Minibinder design against a bacterial VOC domain-containing protein

The starting design is a 77-residue minibinder that lays a three-stranded sheet against a bacterial VOC domain-containing protein, with two helices contributing at the edges. All structures and binding changes here are a computational model's predictions, not measurements.

Target sequence: MNGQVTYFELPSTDIDATQQFWGSLFGWKFNEGNFPGYSMIQGSEPMGGSPHDDATRHPRIYFAVDDIAAAVSRVRELGGTAEDPVTIPSGLFAHCKDDQGVEFSLSQQA

Starting binder sequence: MEPTLEVVPVRLRRPGYVVVSFQLRTAEGSESYALLVDEDSEEELALVDELIRGFRATGDVEAFKRRLRELARRLRR

The two are predicted to dock like this:
């Protein structure tokens, strides 16, 4: 199955403050991509990102799986919810919740 | 040391788009990048696929960075 954390997000309501805090704590840098409102975290392991203008107050976690179809089926059997996997050239992912509504995502690399 | 590329798709809360996150590791360290891609656009998905396949076929770090910057400009939101 797997279960390693492969990616994480640190939501931010003030990206400059987020960069100040985490840069001071761990030396991370935050760089935007081809669009406003999302920064990539430089220096973390695993890699992560920071959605801007996001009031969520907890990290979002992505777990690696070897077989996303099997993992999605297992999530549903255990009482959670899972969307059908979405396939893109970079891999597959599925948005999930455990049986108490805790949000997480599954990722299978291509 | 051979350069490597890790690619993780990430769902935004905004429907219809995916963030494709890249981590490029080289002898000098690692760098991370993101592209916002329309998940329903076959053209955009194909361009991202070409970027990834190009790196995996050649290992060419500078070509990857150049093509990523070009794609980022083309896909600007």
């Amino acid at each position: 199955m797997n279960g390693q954390v492969t990616y994480f997000e640190l939501p931010s309501t003030d990206i400059d403050a987020t960069q100040q805090f985490w840069g001071s704590l761990f030396g991370w840098k935050f760089n935007e991509g081809n669009f406003p409102g999302y920064s990539m975290i430089q220096g973390s392991e695993p890699m992560g990102g920071s959605p801007h203008d996001d009031a969520t107050r907890h990290p979002r976690i992505y777990f690696a799986v070897d077989d996303i179809a099997a993992a999605v089926s297992r999530v549903r059997e255990l009482g959670g919810t899972a969307e059908d996997p979405v396939t893109i050239p970079s891999g597959l992912f599925a948005h999930c919740k455990d049986d108490q509504g805790v949000e997480f995502s599954l990722s299978q690399q291509a | 040391m051979e350069p490597t590329l890790e690619v993780v798709p990430v769902r935004l809360r905004r429907p219809g788009y995916v963030v494709v996150s890249f981590q490029l590791r080289t002898a000098e360290g690692s760098e991370s990048y993101a592209l916002l891609v329309d998940e329903d656009s076959e053209e955009e998905l194909a361009l991202v696929d070409e970027l990834i396949r190009g790196f995996r076929a050649t290992g060419d770090v500078e070509a990857f960075k150049r093509r990523l910057r070009e794609l980022a400009r083309r896909l600007r939101r």

The binder's first strand runs over target Y7, Y62, I88 and F93, and the loop after it offers R11 and R13 to acidic target residues. The second and third strands cover target F35, M40 and M47, while binder R25 forms a salt bridge with target E45. Mutations are always in the binder, and each mutant is built on and compared with the current lead, initially the starting design.

Mutant 1. R11M is predicted to be harmless. This loop position gives up its salt bridge to target E83, but methionine still lies against target F93 and H95, and a backbone hydrogen bond to target Y62 appears. The nonpolar length of the side chain may matter more than its charge. The lead is unchanged.

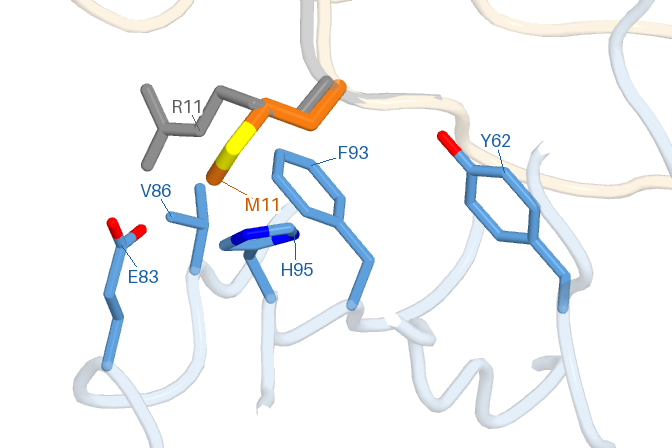
R11M beside target Y62, E83, F93 and H95, with the old side chain gray, the new one orange and target residues blue. Throughout, dashed lines are the polar contacts of just the one model drawn; the discussion ignores those that don't recur across predictions.

Mutant 2. E6D with A72D ranks about level with the lead and is not kept. On strand 1, the shorter aspartate loses glutamate's hydrogen bonds to target T6 and Q109. On helix 2, D72 keeps alanine's contact with target N34 and adds a hydrogen bond to its backbone. Loss and gain may cancel, or both may be minor.

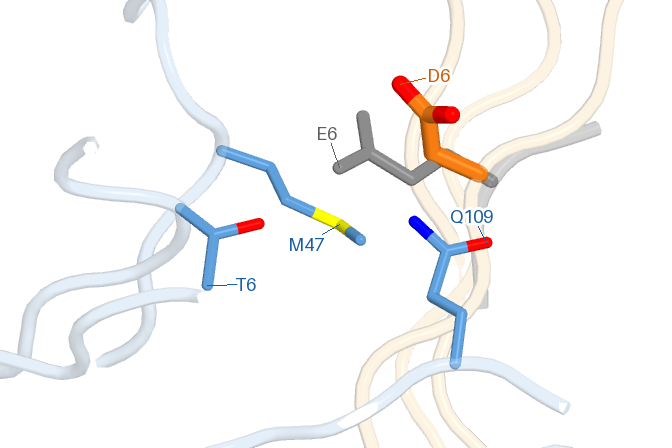
E6D with target T6, M47 and Q109.

Mutant 3. A34S makes no appreciable difference to predicted binding. On strand 3, serine rests against target M40 as alanine does, although binder S32 loses its contact with that methionine. A second small side chain appears to fit, and its hydroxyl brings no evident benefit. Alanine stays.

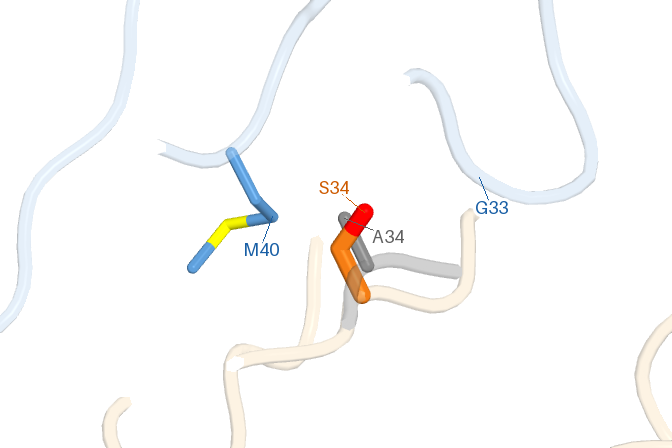
A34S with target G33 and M40.

Mutant 4. L12H is predicted to improve binding greatly. Leucine in this loop leans on target Y38, whereas histidine only grazes target F35, so the explanation probably lies with its neighbors. Binder R13 is no longer close to the like-charged target R60 and hydrogen-bonds to the backbone of target D53, while binder R11 gains a backbone hydrogen bond to target Y62. The loop seems to settle into a better position. This mutant becomes the current lead.

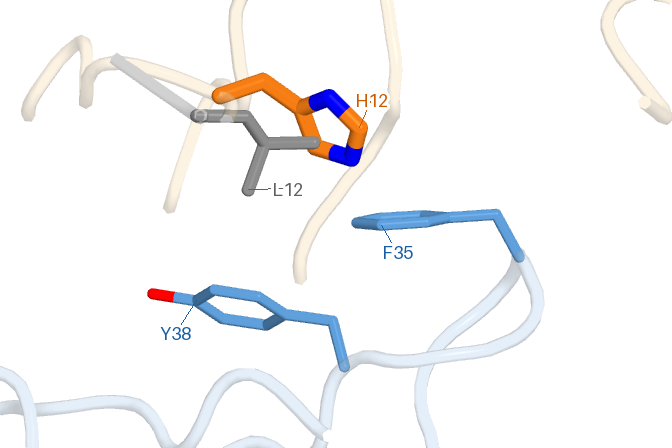
L12H with target F35 and Y38.

Mutant 5. V10I with L68I ranks worse. On strand 1, isoleucine keeps valine's contacts with target Y7 and Y62 and also reaches target E9. On helix 2, position 68 loses a faint contact with target N34. The extra carbon at 10 may crowd the site, or the branching at 68 may suit the helix poorly. Both are dropped.

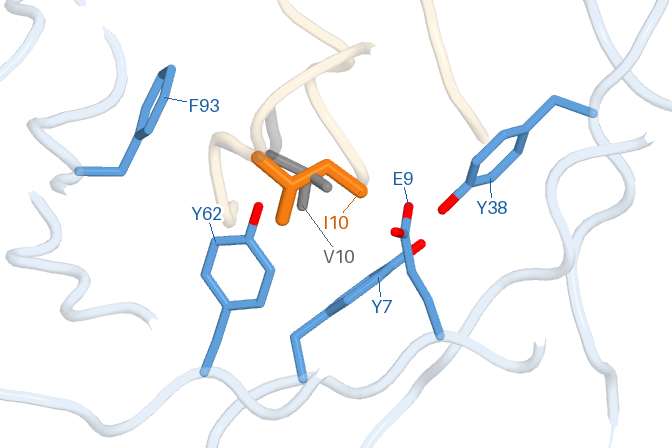
V10I among target Y7, E9, Y38, Y62 and F93.

Mutant 6. R13M with Q23L is predicted to be harmful. Methionine in the loop stays against target D54 but cannot make arginine's hydrogen bonds to the backbone of target H52 and D53. On strand 2, leucine meets target M47 just as glutamine does. The lost bonds are a plausible cause, though the pair is not separated, and neither mutation is kept.

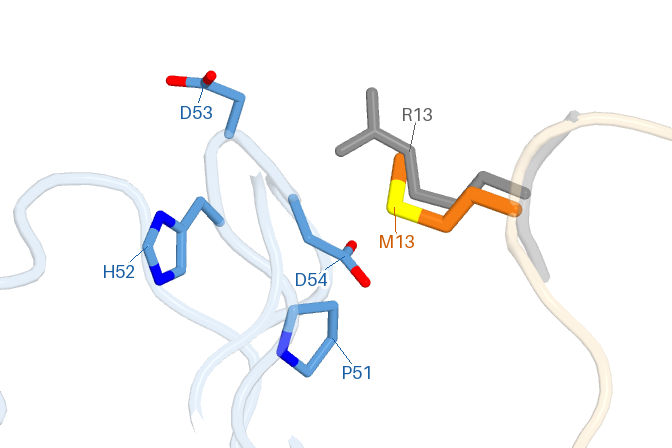
R13M with target P51, H52, D53 and D54.

Mutant 7. V10M with Q23N ranks far worse and is discarded. The new residues keep the old partners, target Y7 and Y62 for position 10 and target M47 for position 23. Nearby, however, binder E6 loses its hydrogen bond to target Q109, and binder R11 loses its links to target Y62 and E83. A long methionine may displace strand 1, though asparagine could share the blame.

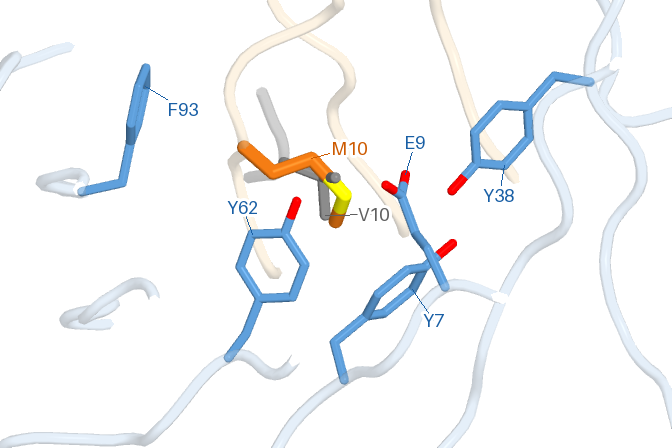
V10M among target Y7, E9, Y38, Y62 and F93.

Mutant 8. F22E with Y33L is predicted to impair binding. Position 22 on strand 2 only brushes target M47, before and after. Position 33 on strand 3 is similarly marginal, skimming target M40 and, as leucine, N34. These contacts do not explain the decline, which might come from removing aromatic rings that support the binder's fold. The lead stands.

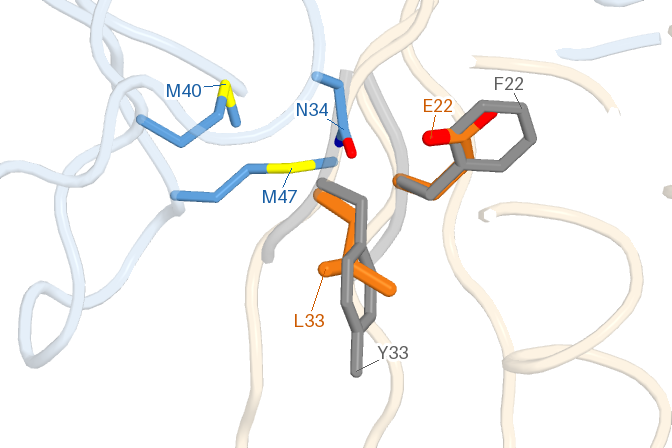
Y33L and F22E with target N34, M40 and M47.

Mutant 9. For R25Y with L35A, the model predicts substantial harm. On strand 2, tyrosine replaces the salt bridge to target E45 with an uncharged hydrogen bond. On strand 3, alanine gives up leucine's contact with target N34 and only just reaches target F35. Either the lost charge or the lost bulk could be responsible, and both mutations are dropped.

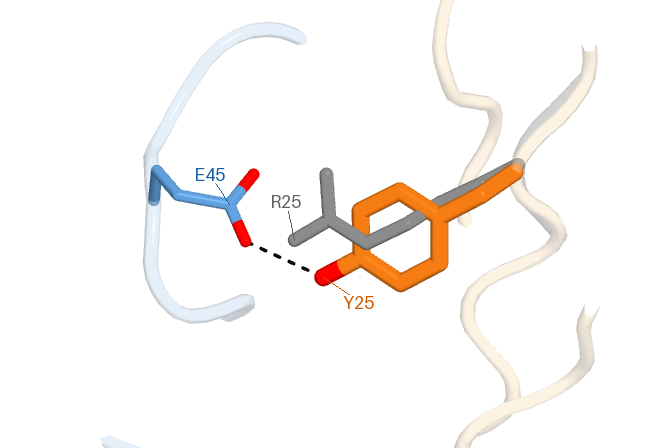
R25Y with target E45.

Mutant 10. R25F with L36M falls far below the lead. Phenylalanine has neither a charge nor a hydrogen-bond donor to offer target E45, and makes no lasting contact with the target. On strand 3, methionine lies against target F35 as leucine does. The missing salt bridge is the more obvious suspect. Neither mutation is carried forward.

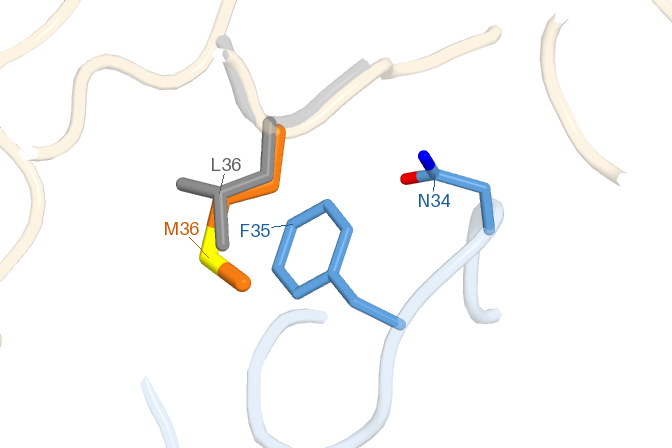
L36M with target N34 and F35.

Mutant 11. R25N with L68V ranks worse and is set aside. The short asparagine leaves target E45 behind, and valine loses leucine's light touch on target N34. Hydrogen bonds from binder E6 to target T6 and Q109, and from binder S32 to target Q42, also disappear. Aromatic and polar replacements for R25 have now accompanied declines, suggesting that its charge and reach matter, although each comes with a second mutation.

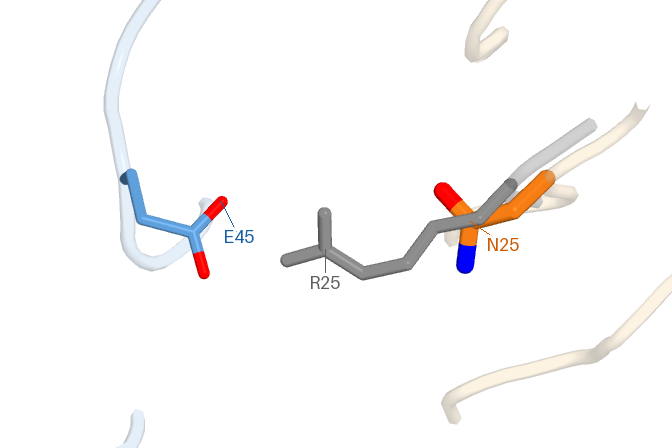
R25N with target E45.

Mutant 12. F22A with A72S is predicted to be harmful. Position 22 remains at the fringe of target M47, and serine at 72 touches target N34 as alanine does. With so little change at the interface, the contacts offer no explanation. The lead keeps both original residues.

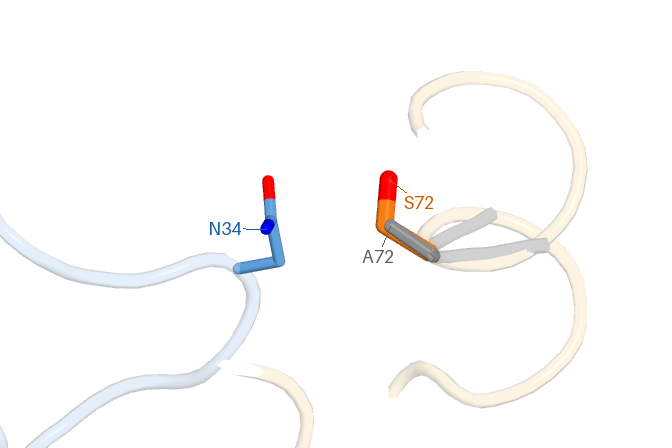
A72S with target N34.

Mutant 13. R11F is predicted to be neutral. The salt bridge to target E83 goes, the backbone hydrogen bond to target Y62 stays, and the ring settles among target Y62, F93, A94 and H95. As with methionine, nonpolar contact in this aromatic patch seems to make up for the charge. The lead is unchanged.

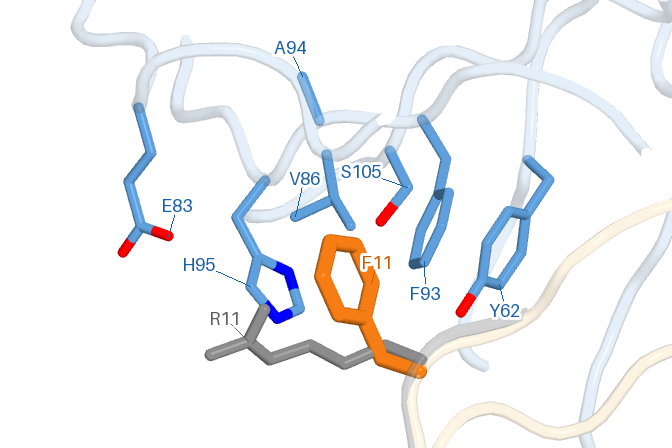
R11F with target Y62, E83, F93, A94 and H95.

Mutant 14. R11F with R56Q also ranks about the same as the lead. Phenylalanine again trades the salt bridge for broader nonpolar contact. On helix 1, glutamine loses arginine's glancing contact with target A110. Comparison with mutant 13 suggests that this contact contributes little. Neither mutation is adopted.

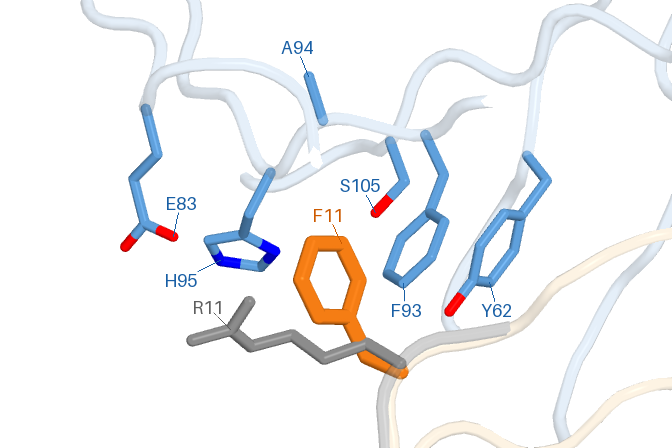
R11F with target Y62, E83, F93, A94, H95 and S105.

Mutant 15. Y33V with A34R is predicted to impair binding severely. In the lead, binder Y33 only skims target M40, but binder A34 sits against target F35 and M40 and makes a backbone hydrogen bond to target N34. The model cannot place the mutant reliably, so its contacts are unknown. Arginine may be too large for a site that accepts alanine and serine, and losing the tyrosine may add to the damage. Both are dropped.

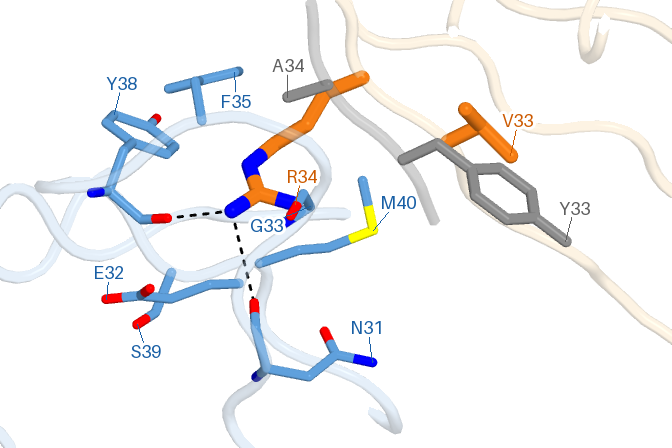
A34R and Y33V with target residues including G33, F35, Y38 and M40.

Mutant 16. E6N with P9V is predicted to be helpful. Asparagine keeps the hydrogen bond to target Q109 but not the one to target T6. Valine retains proline's contacts with target I88, G91 and F93 and exchanges target L92 for S90. Valine favors strands and restores the backbone NH that proline lacks, which may steady strand 1, but the gain cannot be assigned to either mutation alone. Both enter the current lead.

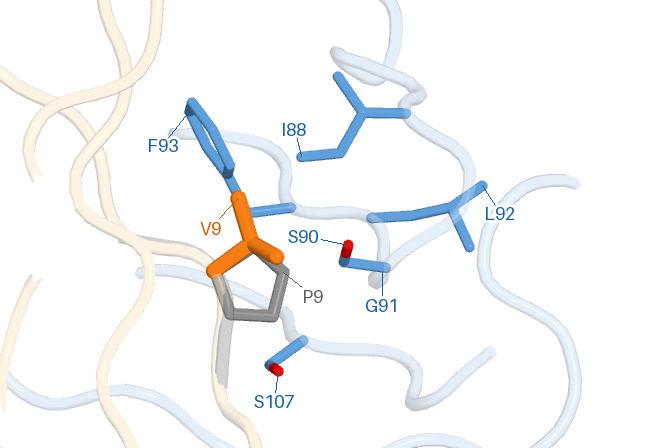
P9V with target I88, S90, G91, L92 and F93.

Mutant 17. S21P ranks worse. Proline on strand 2 still touches target Y7 and M47 but lacks the hydroxyl for serine's hydrogen bond to Y7. Binder N6 also loses its bond to target Q109. The missing bonds and proline's poor fit within a strand are both plausible causes. Serine stays.

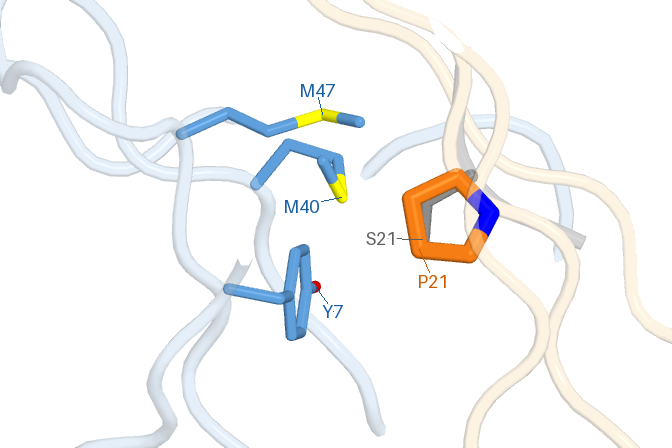
S21P with target Y7, M40 and M47.

Mutant 18. R13P is predicted to be very harmful. Arginine's hydrogen bonds to the backbone of target H52 and D53 vanish, and proline finds no stable partner. Binder A34 also loses its backbone bond to target N34. Together with mutant 6, this suggests that the position needs a long hydrogen-bond donor, and proline may distort the loop as well. Arginine stays.

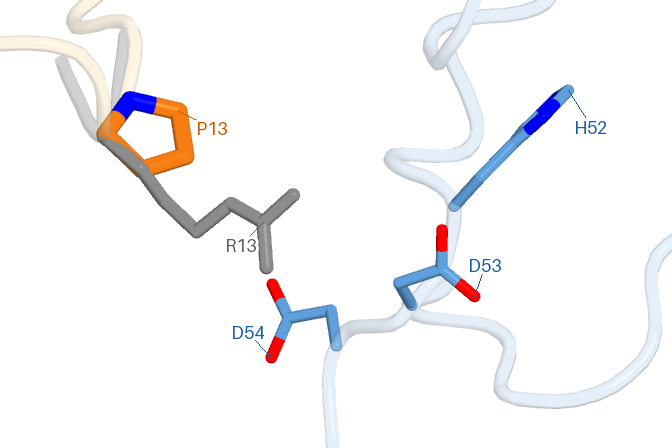
R13P with target H52, D53 and D54.

Mutant 19. R11M with F22E is predicted to improve binding. Methionine gives up the salt bridge to target E83, keeps the backbone bond to target Y62 and lies against target F93 and H95. Glutamate, like phenylalanine, only brushes target M47. These contacts do not clearly explain the gain. R11M alone is neutral in mutant 1 and F22E is part of a decline in mutant 8, so their effects may depend on the surrounding sequence. Both are kept.

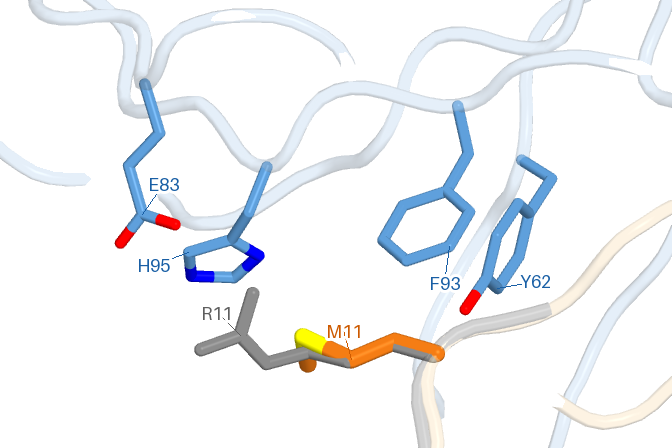
R11M with target Y62, E83, F93 and H95.

Mutant 19 is the best design overall. It carries E6N, P9V, R11M, L12H and F22E, ranks far better than the start, and has a confidently predicted interface.

Final binder sequence: MEPTLNVVVVMHRRPGYVVVSEQLRTAEGSESYALLVDEDSEEELALVDELIRGFRATGDVEAFKRRLRELARRLRR

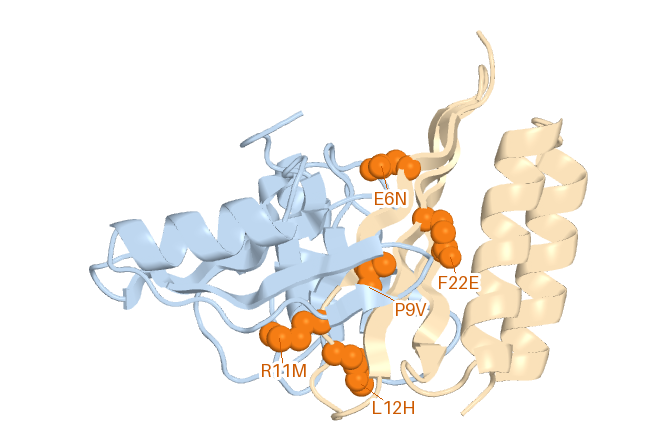
The final complex, with the target pale blue, the binder pale orange and side chains that differ from the start as orange spheres.

The predictions favor a binder sheet with compact nonpolar side chains over the target's hydrophobic surface. Binder V9 covers target I88 and F93, while V8 and V10 flank target Y7, and both larger residues tried at 10 occur in poorer mutants. Position 11 accepts arginine, methionine or phenylalanine against target F93, with no apparent need for the salt bridge to target E83. Histidine is favored over leucine at 12, probably for its effect on the loop. Position 34 appears to need a small residue against target F35 and M40, and binder V19 and L36 also cover F35.

The favored polar anchors are binder S21 for target Y7, binder R13 for the backbone of target H52 and D53, and binder R25 for target E45, with the evidence for R25 coming only from paired mutations. Asparagine at 6 is enough to reach target Q109. The predictions argue against proline at 13 or 21, uncharged replacements for either anchoring arginine, and bulk at 10 or 34. They also favor leaving binder Y33 and L68 alone, since every mutant that changes either ranks worse despite their slight contact with the target.